# Designing a nanobody against a bacterial nucleotidyltransferase domain

This site mixes exposed hydrophobic side chains with acidic residues and polar loop backbone. A binder must cover the greasy parts without stripping water from polar groups it cannot pair. The target is a bacterial nucleotidyltransferase domain-containing protein, and the binder is a nanobody. All structures and binding outcomes here are computed, not measured.

Target sequence: MDQREAIIIAQQYVDLVNQIYPVKQAFLFGSFAKGNSHLDSDIDIALVLDRSEDIMEKQIAMMKLRRNIDLRIEPHPFIVQDFQSSNPVAHEIMKYGIEIGKVAA

Starting nanobody: QVQLVESGGGLVQPGGSLRLSCAASGFTFRDYTMNWYRQVPGQGLEWVTSINTEGDTYYADSVKGRFTVSRDNPKSTVSLQMNSLKPEDTGVYYCMAFGLRHTASRHWGQGTQVTVSS

Predicted complex (target, then binder):
């Protein structure tokens, strides 16, 4: 699977998640974004959400949702307040990731 | 078998101090950015602080000047010194390891409770 296919899969997944939980931003990151993926690589998707008291429960639900799209998907939810350049994890994703568009609400 | 185990939580009065520790195993610790998050019951997770692989530290505005994060790579531990604690610091504190060397990986600990109450 190449990067273009990973982007298509990521887009399908982000669109599905956005129907349930409003997604502010999303990024494909990790090996597919860097172009060094292999057969066993995960499709790492960062999903930036509004603040939520149940973010860990949403992460579990997001893992179940991948079954409708592709089992290689690894969702990584973030809260919008924490997804800032001052947070080094968020900074890395914003710098090297590929932003995934969203379907209009 | 990745494992992160937090410890050092407890009950303290406002203005008090606590030191949290997170012991890591099952991965190459020095290659990971280490993070502390907290969760107030009924609210979402809040990023508190990070320490990257070079030892640079990053803090949320709400804790700057009061909290200090450090790491000990030979012991595979990250620590959080919390001073001048306030009731709004109450929550479950989670250690999180984030690595991007080859593939992205994110590992969470089980959490340790911190309660700041008079």

Numbering is sequential along each chain, not by an antibody scheme. Initially, the nanobody's CDR3 loop lies across target Phe29, while CDR2 and framework Trp47 meet the stretch from target Asp82 to Pro88. Substitutions are always in the nanobody, and each trial is compared with the working design, the best so far.

Trial 1. In CDR3, Ala104 changes to Pro and Arg106 to Phe. The alanine rests on target Phe29 and Asp44; the arginine lies against target His76 and hydrogen-bonds to the Pro77 backbone. Predicted binding is weaker, and both are dropped. No reliable pose emerges, though phenylalanine cannot supply arginine's side-chain hydrogen bond and proline may constrain the loop.

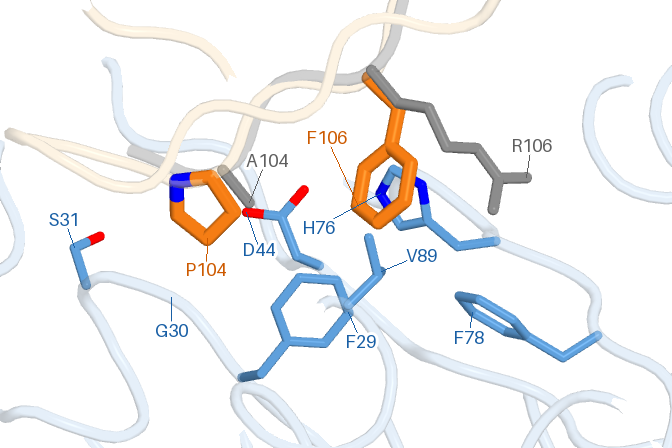
Ala104 to Pro and Arg106 to Phe near target Phe29, Asp44 and His76, with old side chains gray, new ones orange and target residues blue. Each close-up shows one of several predicted models, with close polar atoms joined by dashes; the text follows the consensus of the predictions, so the two can differ.

Trial 2. Phe98, which contacts target Phe29 and Val89, becomes Val, and Arg101, which grazes target Lys34, becomes Tyr. Predicted binding is about the same, and neither is adopted. The variant's placement is uncertain, so contacts cannot explain the tie.

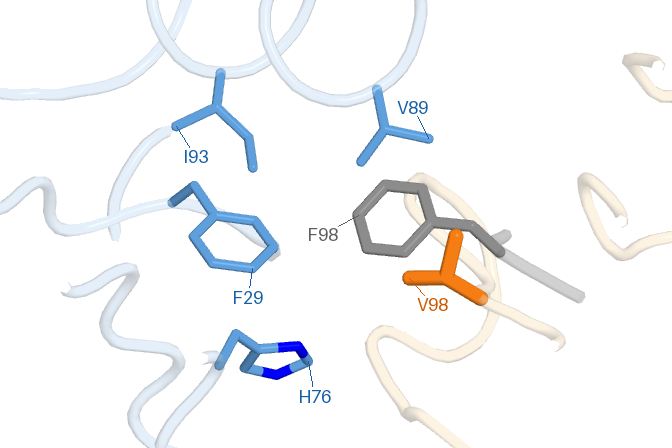
Phe98 to Val near target Phe29, Val89 and Ile93.

Trial 3. His102 changes to Tyr and Ala104 to Lys. The histidine only brushes target Ser31, while the alanine meets target Phe29 and Asp44. The pair is expected to hurt and is discarded. Either larger side chain could crowd the loop, but there is no dependable pose to check.

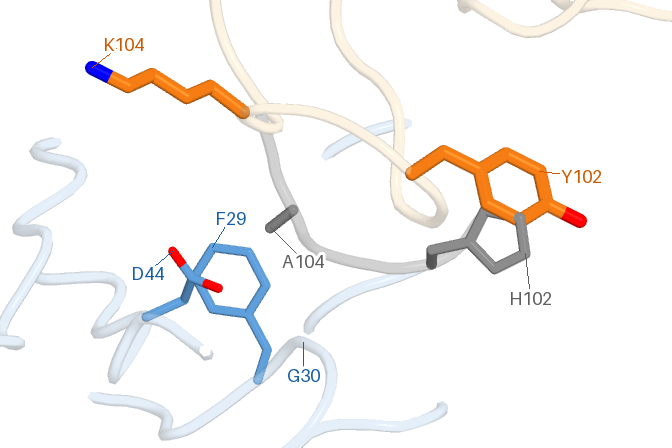
His102 to Tyr and Ala104 to Lys, overlaid on the earlier pose near target Phe29 and Asp44.

Trial 4. Ser105, which has no consistent contact, becomes Pro, and Arg106, beside target His76 and Pro77, becomes Ile. This variant is predicted to bind better and becomes the working design. Pro105 settles against target Phe29 and Asp44, and Ile106 against Phe29 and His76. Nanobody Tyr37 also gains a hydrogen bond to target Asn87. Nonpolar cover for the Phe29 ring plausibly outweighs the lost arginine bond.

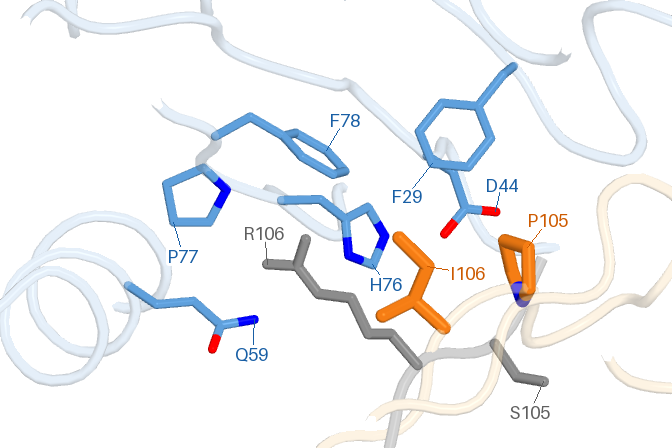
Ser105 to Pro and Arg106 to Ile near target Phe29, Asp44 and His76.

Trial 5. Ser50 in CDR2, touching target Pro88, changes to Leu. Leu100 in CDR3, now touching target Phe29, Lys34 and Tyr96, changes to Arg. Predicted binding is much weaker, so neither stays. No convincing pose forms; arginine may be repelled by Lys34, or leucine may crowd Pro88.

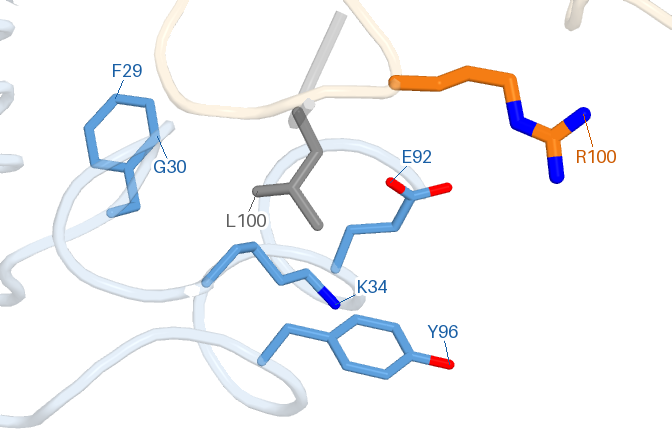
Leu100 to Arg, overlaid on the earlier pose near target Phe29, Lys34 and Tyr96.

Trial 6. Ala104, which by now has no lasting target contact, changes to His. The substitution is expected to enhance affinity and is kept. His104 hydrogen-bonds to target Asp42, and nanobody Arg101 no longer sits close to the like charge of target Lys34. The likely benefit is a donor that reaches a carboxylate where a methyl group offered nothing.

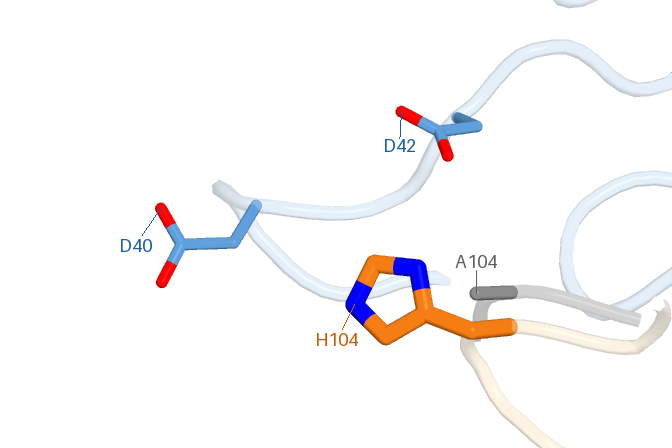
Ala104 to His near target Asp40 and Asp42.

Trial 7. Thr33 in CDR1 becomes Ile, and His102 becomes Ser. Both have only glancing contacts, the first with target Glu92 and the second with Ser31 and Lys34. Predicted binding is stronger, and both carry forward. Ile33 packs against target Pro88, while Ser102 still only skims Ser31. Nanobody Leu100 leaves target Phe29 but gains a backbone hydrogen bond to Lys34. Added nonpolar contact and a less crowded loop could each contribute.

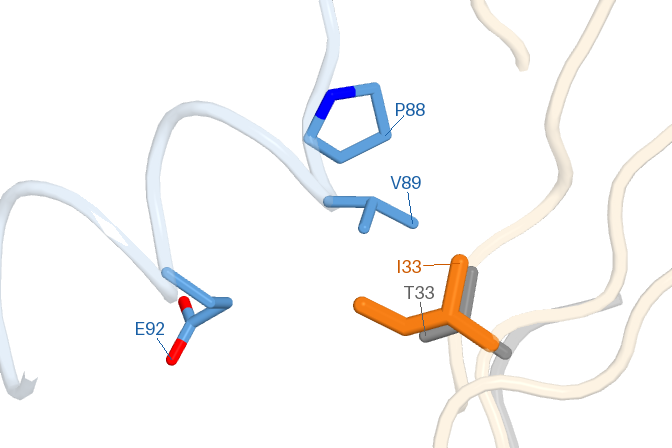
Thr33 to Ile near target Pro88, Val89 and Glu92.

Trial 8. Tyr58 in CDR2, against target Pro88, changes to Phe, and Ile106, against target Phe29 and His76, changes to Asn. The variant is predicted to bind far worse and is set aside. It has no trustworthy pose. A polar amide probably covers Phe29 poorly, although the missing tyrosine hydroxyl may also matter.

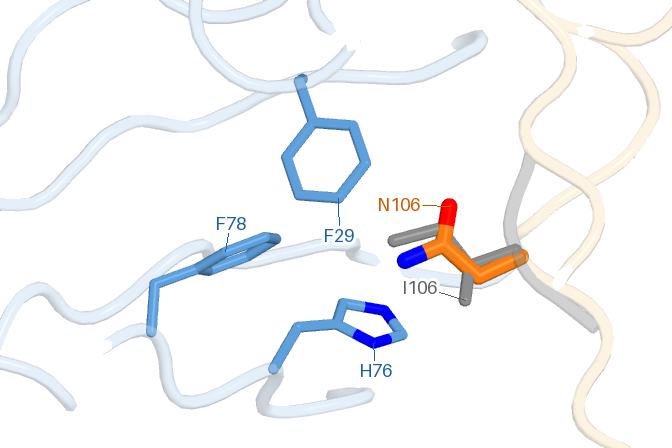
Ile106 to Asn, overlaid on the earlier pose near target Phe29, His76 and Phe78.

Trial 9. Pro105, lying on target Phe29 and Asp44, reverts to Ser. This is expected to reduce affinity, so proline stays. Serine makes no stable contact. As a lone substitution, it shows that proline itself contributes, probably through both packing and a stiffer loop.

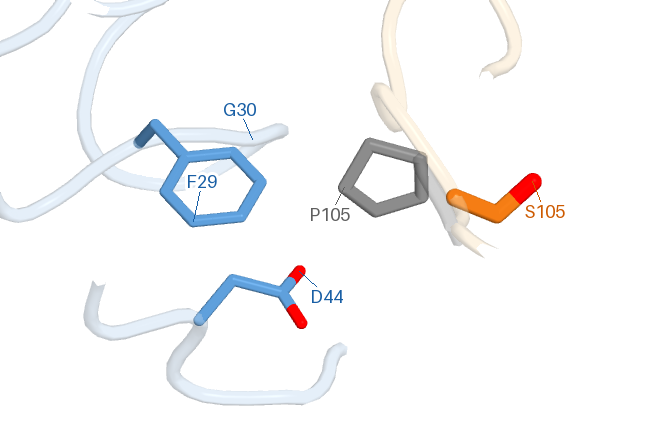
Pro105 to Ser near target Phe29, Gly30 and Asp44.

Trial 10. Leu100 and Ile106 both change to Glu. The leucine contacts target Lys34 and Glu92, and the isoleucine covers target Phe29 and His76. Predicted binding is far weaker, and both are rejected. The model cannot place the variant confidently, but burying carboxylates is costly, and one would lie near acidic Glu92.

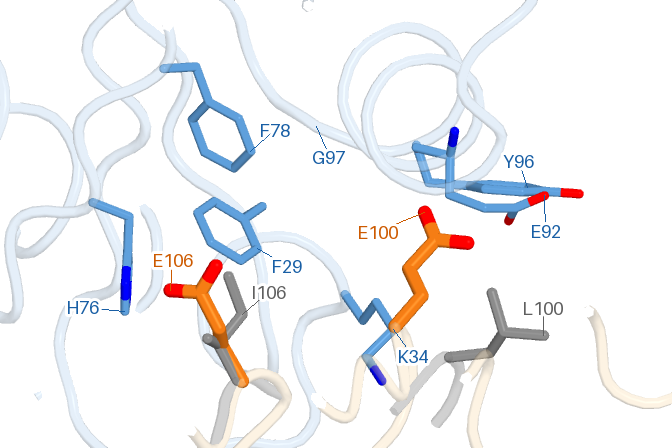
Leu100 to Glu and Ile106 to Glu, overlaid on the earlier pose near target Phe29, His76 and Glu92.

Trial 11. Leu100, with its backbone bond to target Lys34 and packing on Glu92, becomes Phe. Arg101, which just reaches Lys34, becomes Gly. Together they are expected to help, and they join the working design. Phe100 spans target Phe29, Glu92, Ile93, Tyr96 and Gly97, and bonds backbone to backbone with Gly30. Gly101 and Ser102 do likewise with target Ser31. The ring seems to fill a broad hollow while glycine lets the backbones approach.

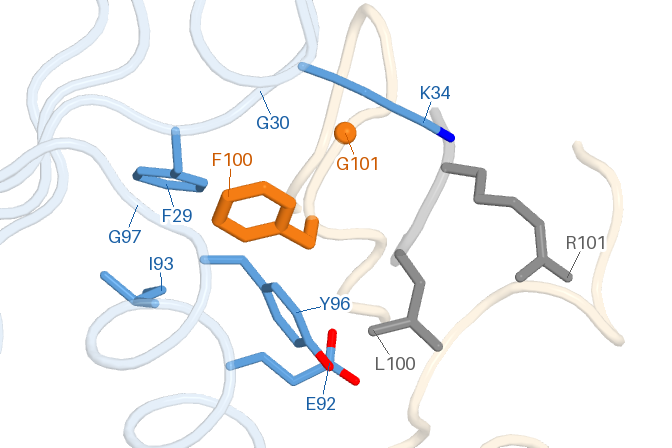
Leu100 to Phe and Arg101 to Gly near target Phe29, Gly30, Ile93 and Tyr96.

Trial 12. Gly101, whose backbone pairs with target Ser31, changes to Met. The result is predicted to bind worse, and glycine remains. Methionine touches target Lys34, but the backbone bonds from nanobody positions 100 to 102 disappear. This suggests that the close approach needs glycine's small size or flexibility.

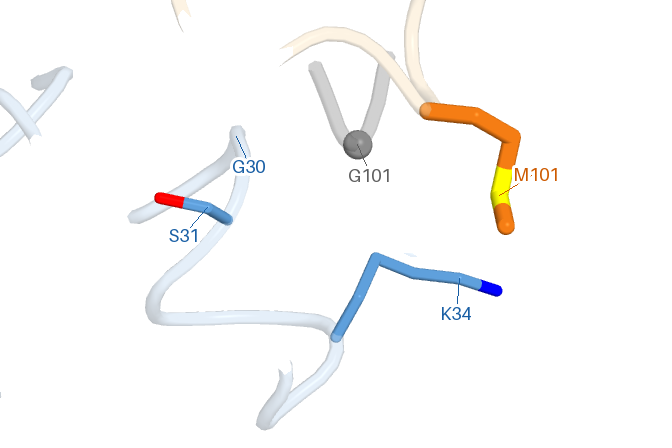
Gly101 to Met near target Gly30, Ser31 and Lys34.

Trial 13. Ser102, backbone-bonded to target Ser31, becomes Gln. Pro105, contacting target Phe29, Gly30 and Asp44, becomes Asn. Predicted binding is much weaker, and neither is retained. Gln102 holds no steady contact, Asn105 keeps only Phe29, and nanobody Phe100 and Ile106 lose contacts too. The loop appears to loosen, consistent with trial 9, though glutamine may share the blame.

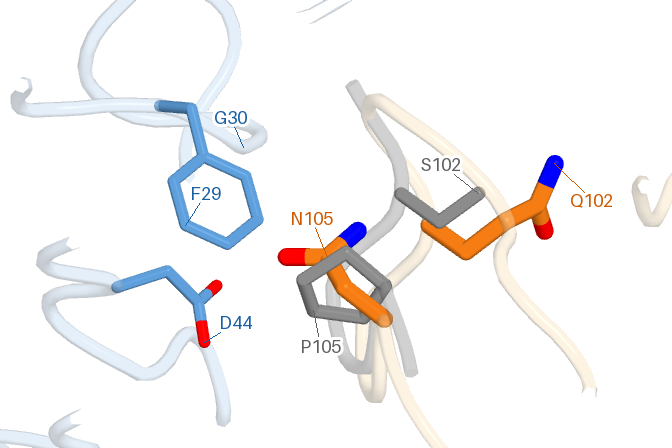
Ser102 to Gln and Pro105 to Asn near target Phe29, Gly30 and Asp44.

Trial 14. Tyr58, on target Pro88, changes to Arg, and Phe100, in the hollow between target Phe29 and Tyr96, changes to Ser. The pair is expected to reduce affinity sharply and is dropped. Arg58 still meets Pro88, while Ser100 trades the ring's packing for hydrogen bonds to target Lys34 and Glu92. Those bonds compete with water and probably cannot repay the lost burial.

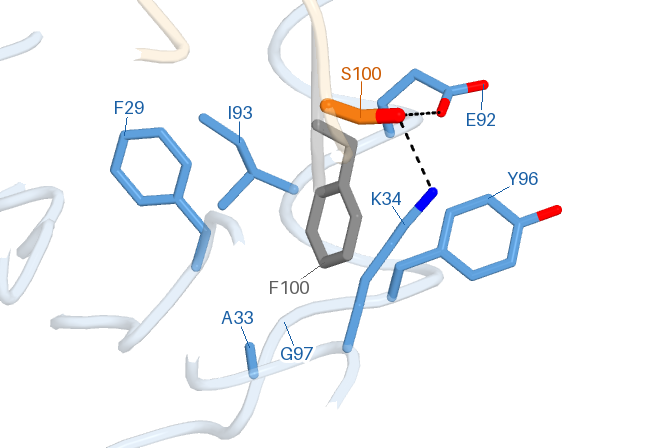
Phe100 to Ser near target Phe29, Lys34, Glu92 and Tyr96.

Trial 15. Phe98, against target Phe29, Val89 and Ile93, becomes Tyr, and Ser102, paired with target Ser31, becomes Gly. This variant is predicted to bind much worse and goes no further. Tyr98 keeps those contacts and adds Glu92, but Gly102 loses the backbone bond, and nanobody Phe100 slips away from target Phe29, Gly30 and Ile93. The added hydroxyl or a floppier loop could be responsible.

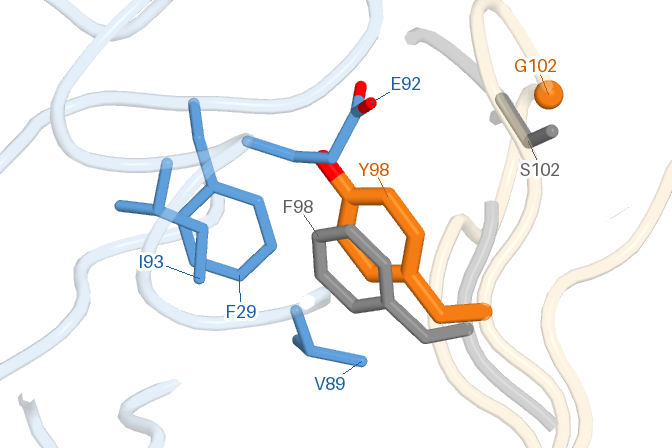
Phe98 to Tyr and Ser102 to Gly near target Phe29, Val89, Glu92 and Ile93.

Trial 16. Ser102, bonded to target Ser31, changes to Asn, and Ile106, on target Phe29 and His76, changes to Val. Predicted binding is essentially unchanged, so the working design stands. Both replacements preserve the contacts, apparently because a backbone bond tolerates another small polar residue and valine retains a branched nonpolar surface.

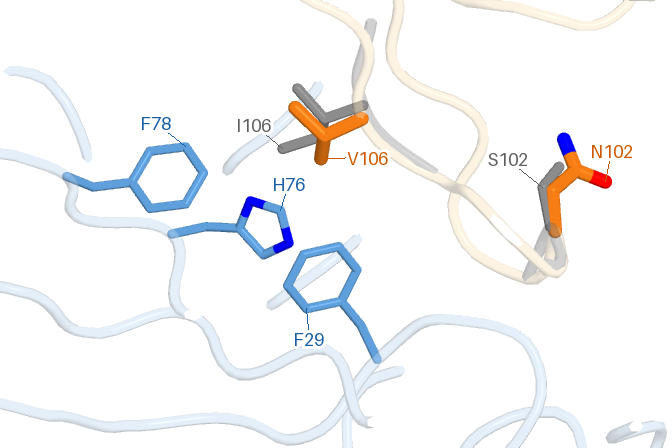
Ser102 to Asn and Ile106 to Val near target Phe29, His76 and Phe78.

Trial 17. Gly99, without a regular contact, becomes Asn, and Thr103, which touches target Ser41, becomes Arg. Predicted binding is stronger, and both are kept. Arg103 lies along target His38 and Ser41, forms a salt bridge with Asp40 and pairs its backbone with Asp42. Framework Glu46 gains a salt bridge to target Arg51, while Gly101 loses its bond to target Ser31. Arginine's match to this acidic loop is the likeliest cause, although Asn99, still out of contact, could influence loop shape.

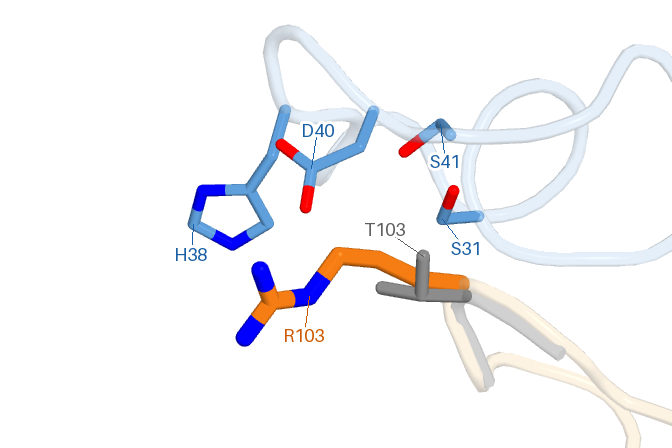
Thr103 to Arg near target His38, Asp40 and Ser41.

The design from trial 17 is the best overall. It has a confidently modelled interface and is predicted to bind far better than the starting nanobody.

Final nanobody: QVQLVESGGGLVQPGGSLRLSCAASGFTFRDYIMNWYRQVPGQGLEWVTSINTEGDTYYADSVKGRFTVSRDNPKSTVSLQMNSLKPEDTGVYYCMAFNFGSRHPIHWGQGTQVTVSS

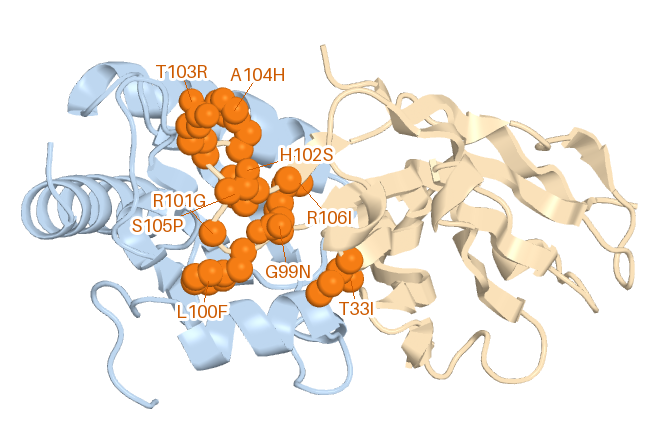
The final complex, with the target pale blue, the nanobody pale orange and side chains that differ from the start as orange spheres.

The predictions favor a nonpolar CDR3 core around target Phe29: aromatic rings at nanobody positions 98 and 100, proline at 105, and isoleucine or valine at 106. Beside the target's Gly30 and Ser31 backbone, they favor glycine at 101 and a small polar residue at 102. The target's acidic Asp40 and Asp42 suit positively charged or hydrogen-bond-donating partners, here Arg103 and His104. Nanobody Ile33, Ser50 and Tyr58 surround target Pro88, with Trp47 holding Asp82 nearby.

The predictions argue against charged or small polar residues at 100, asparagine or glutamate at 106, replacing Pro105, and bulk at 101 once the backbones have paired. Only the preferences at 101, 104 and 105 were tested by single substitutions, so the others are less certain.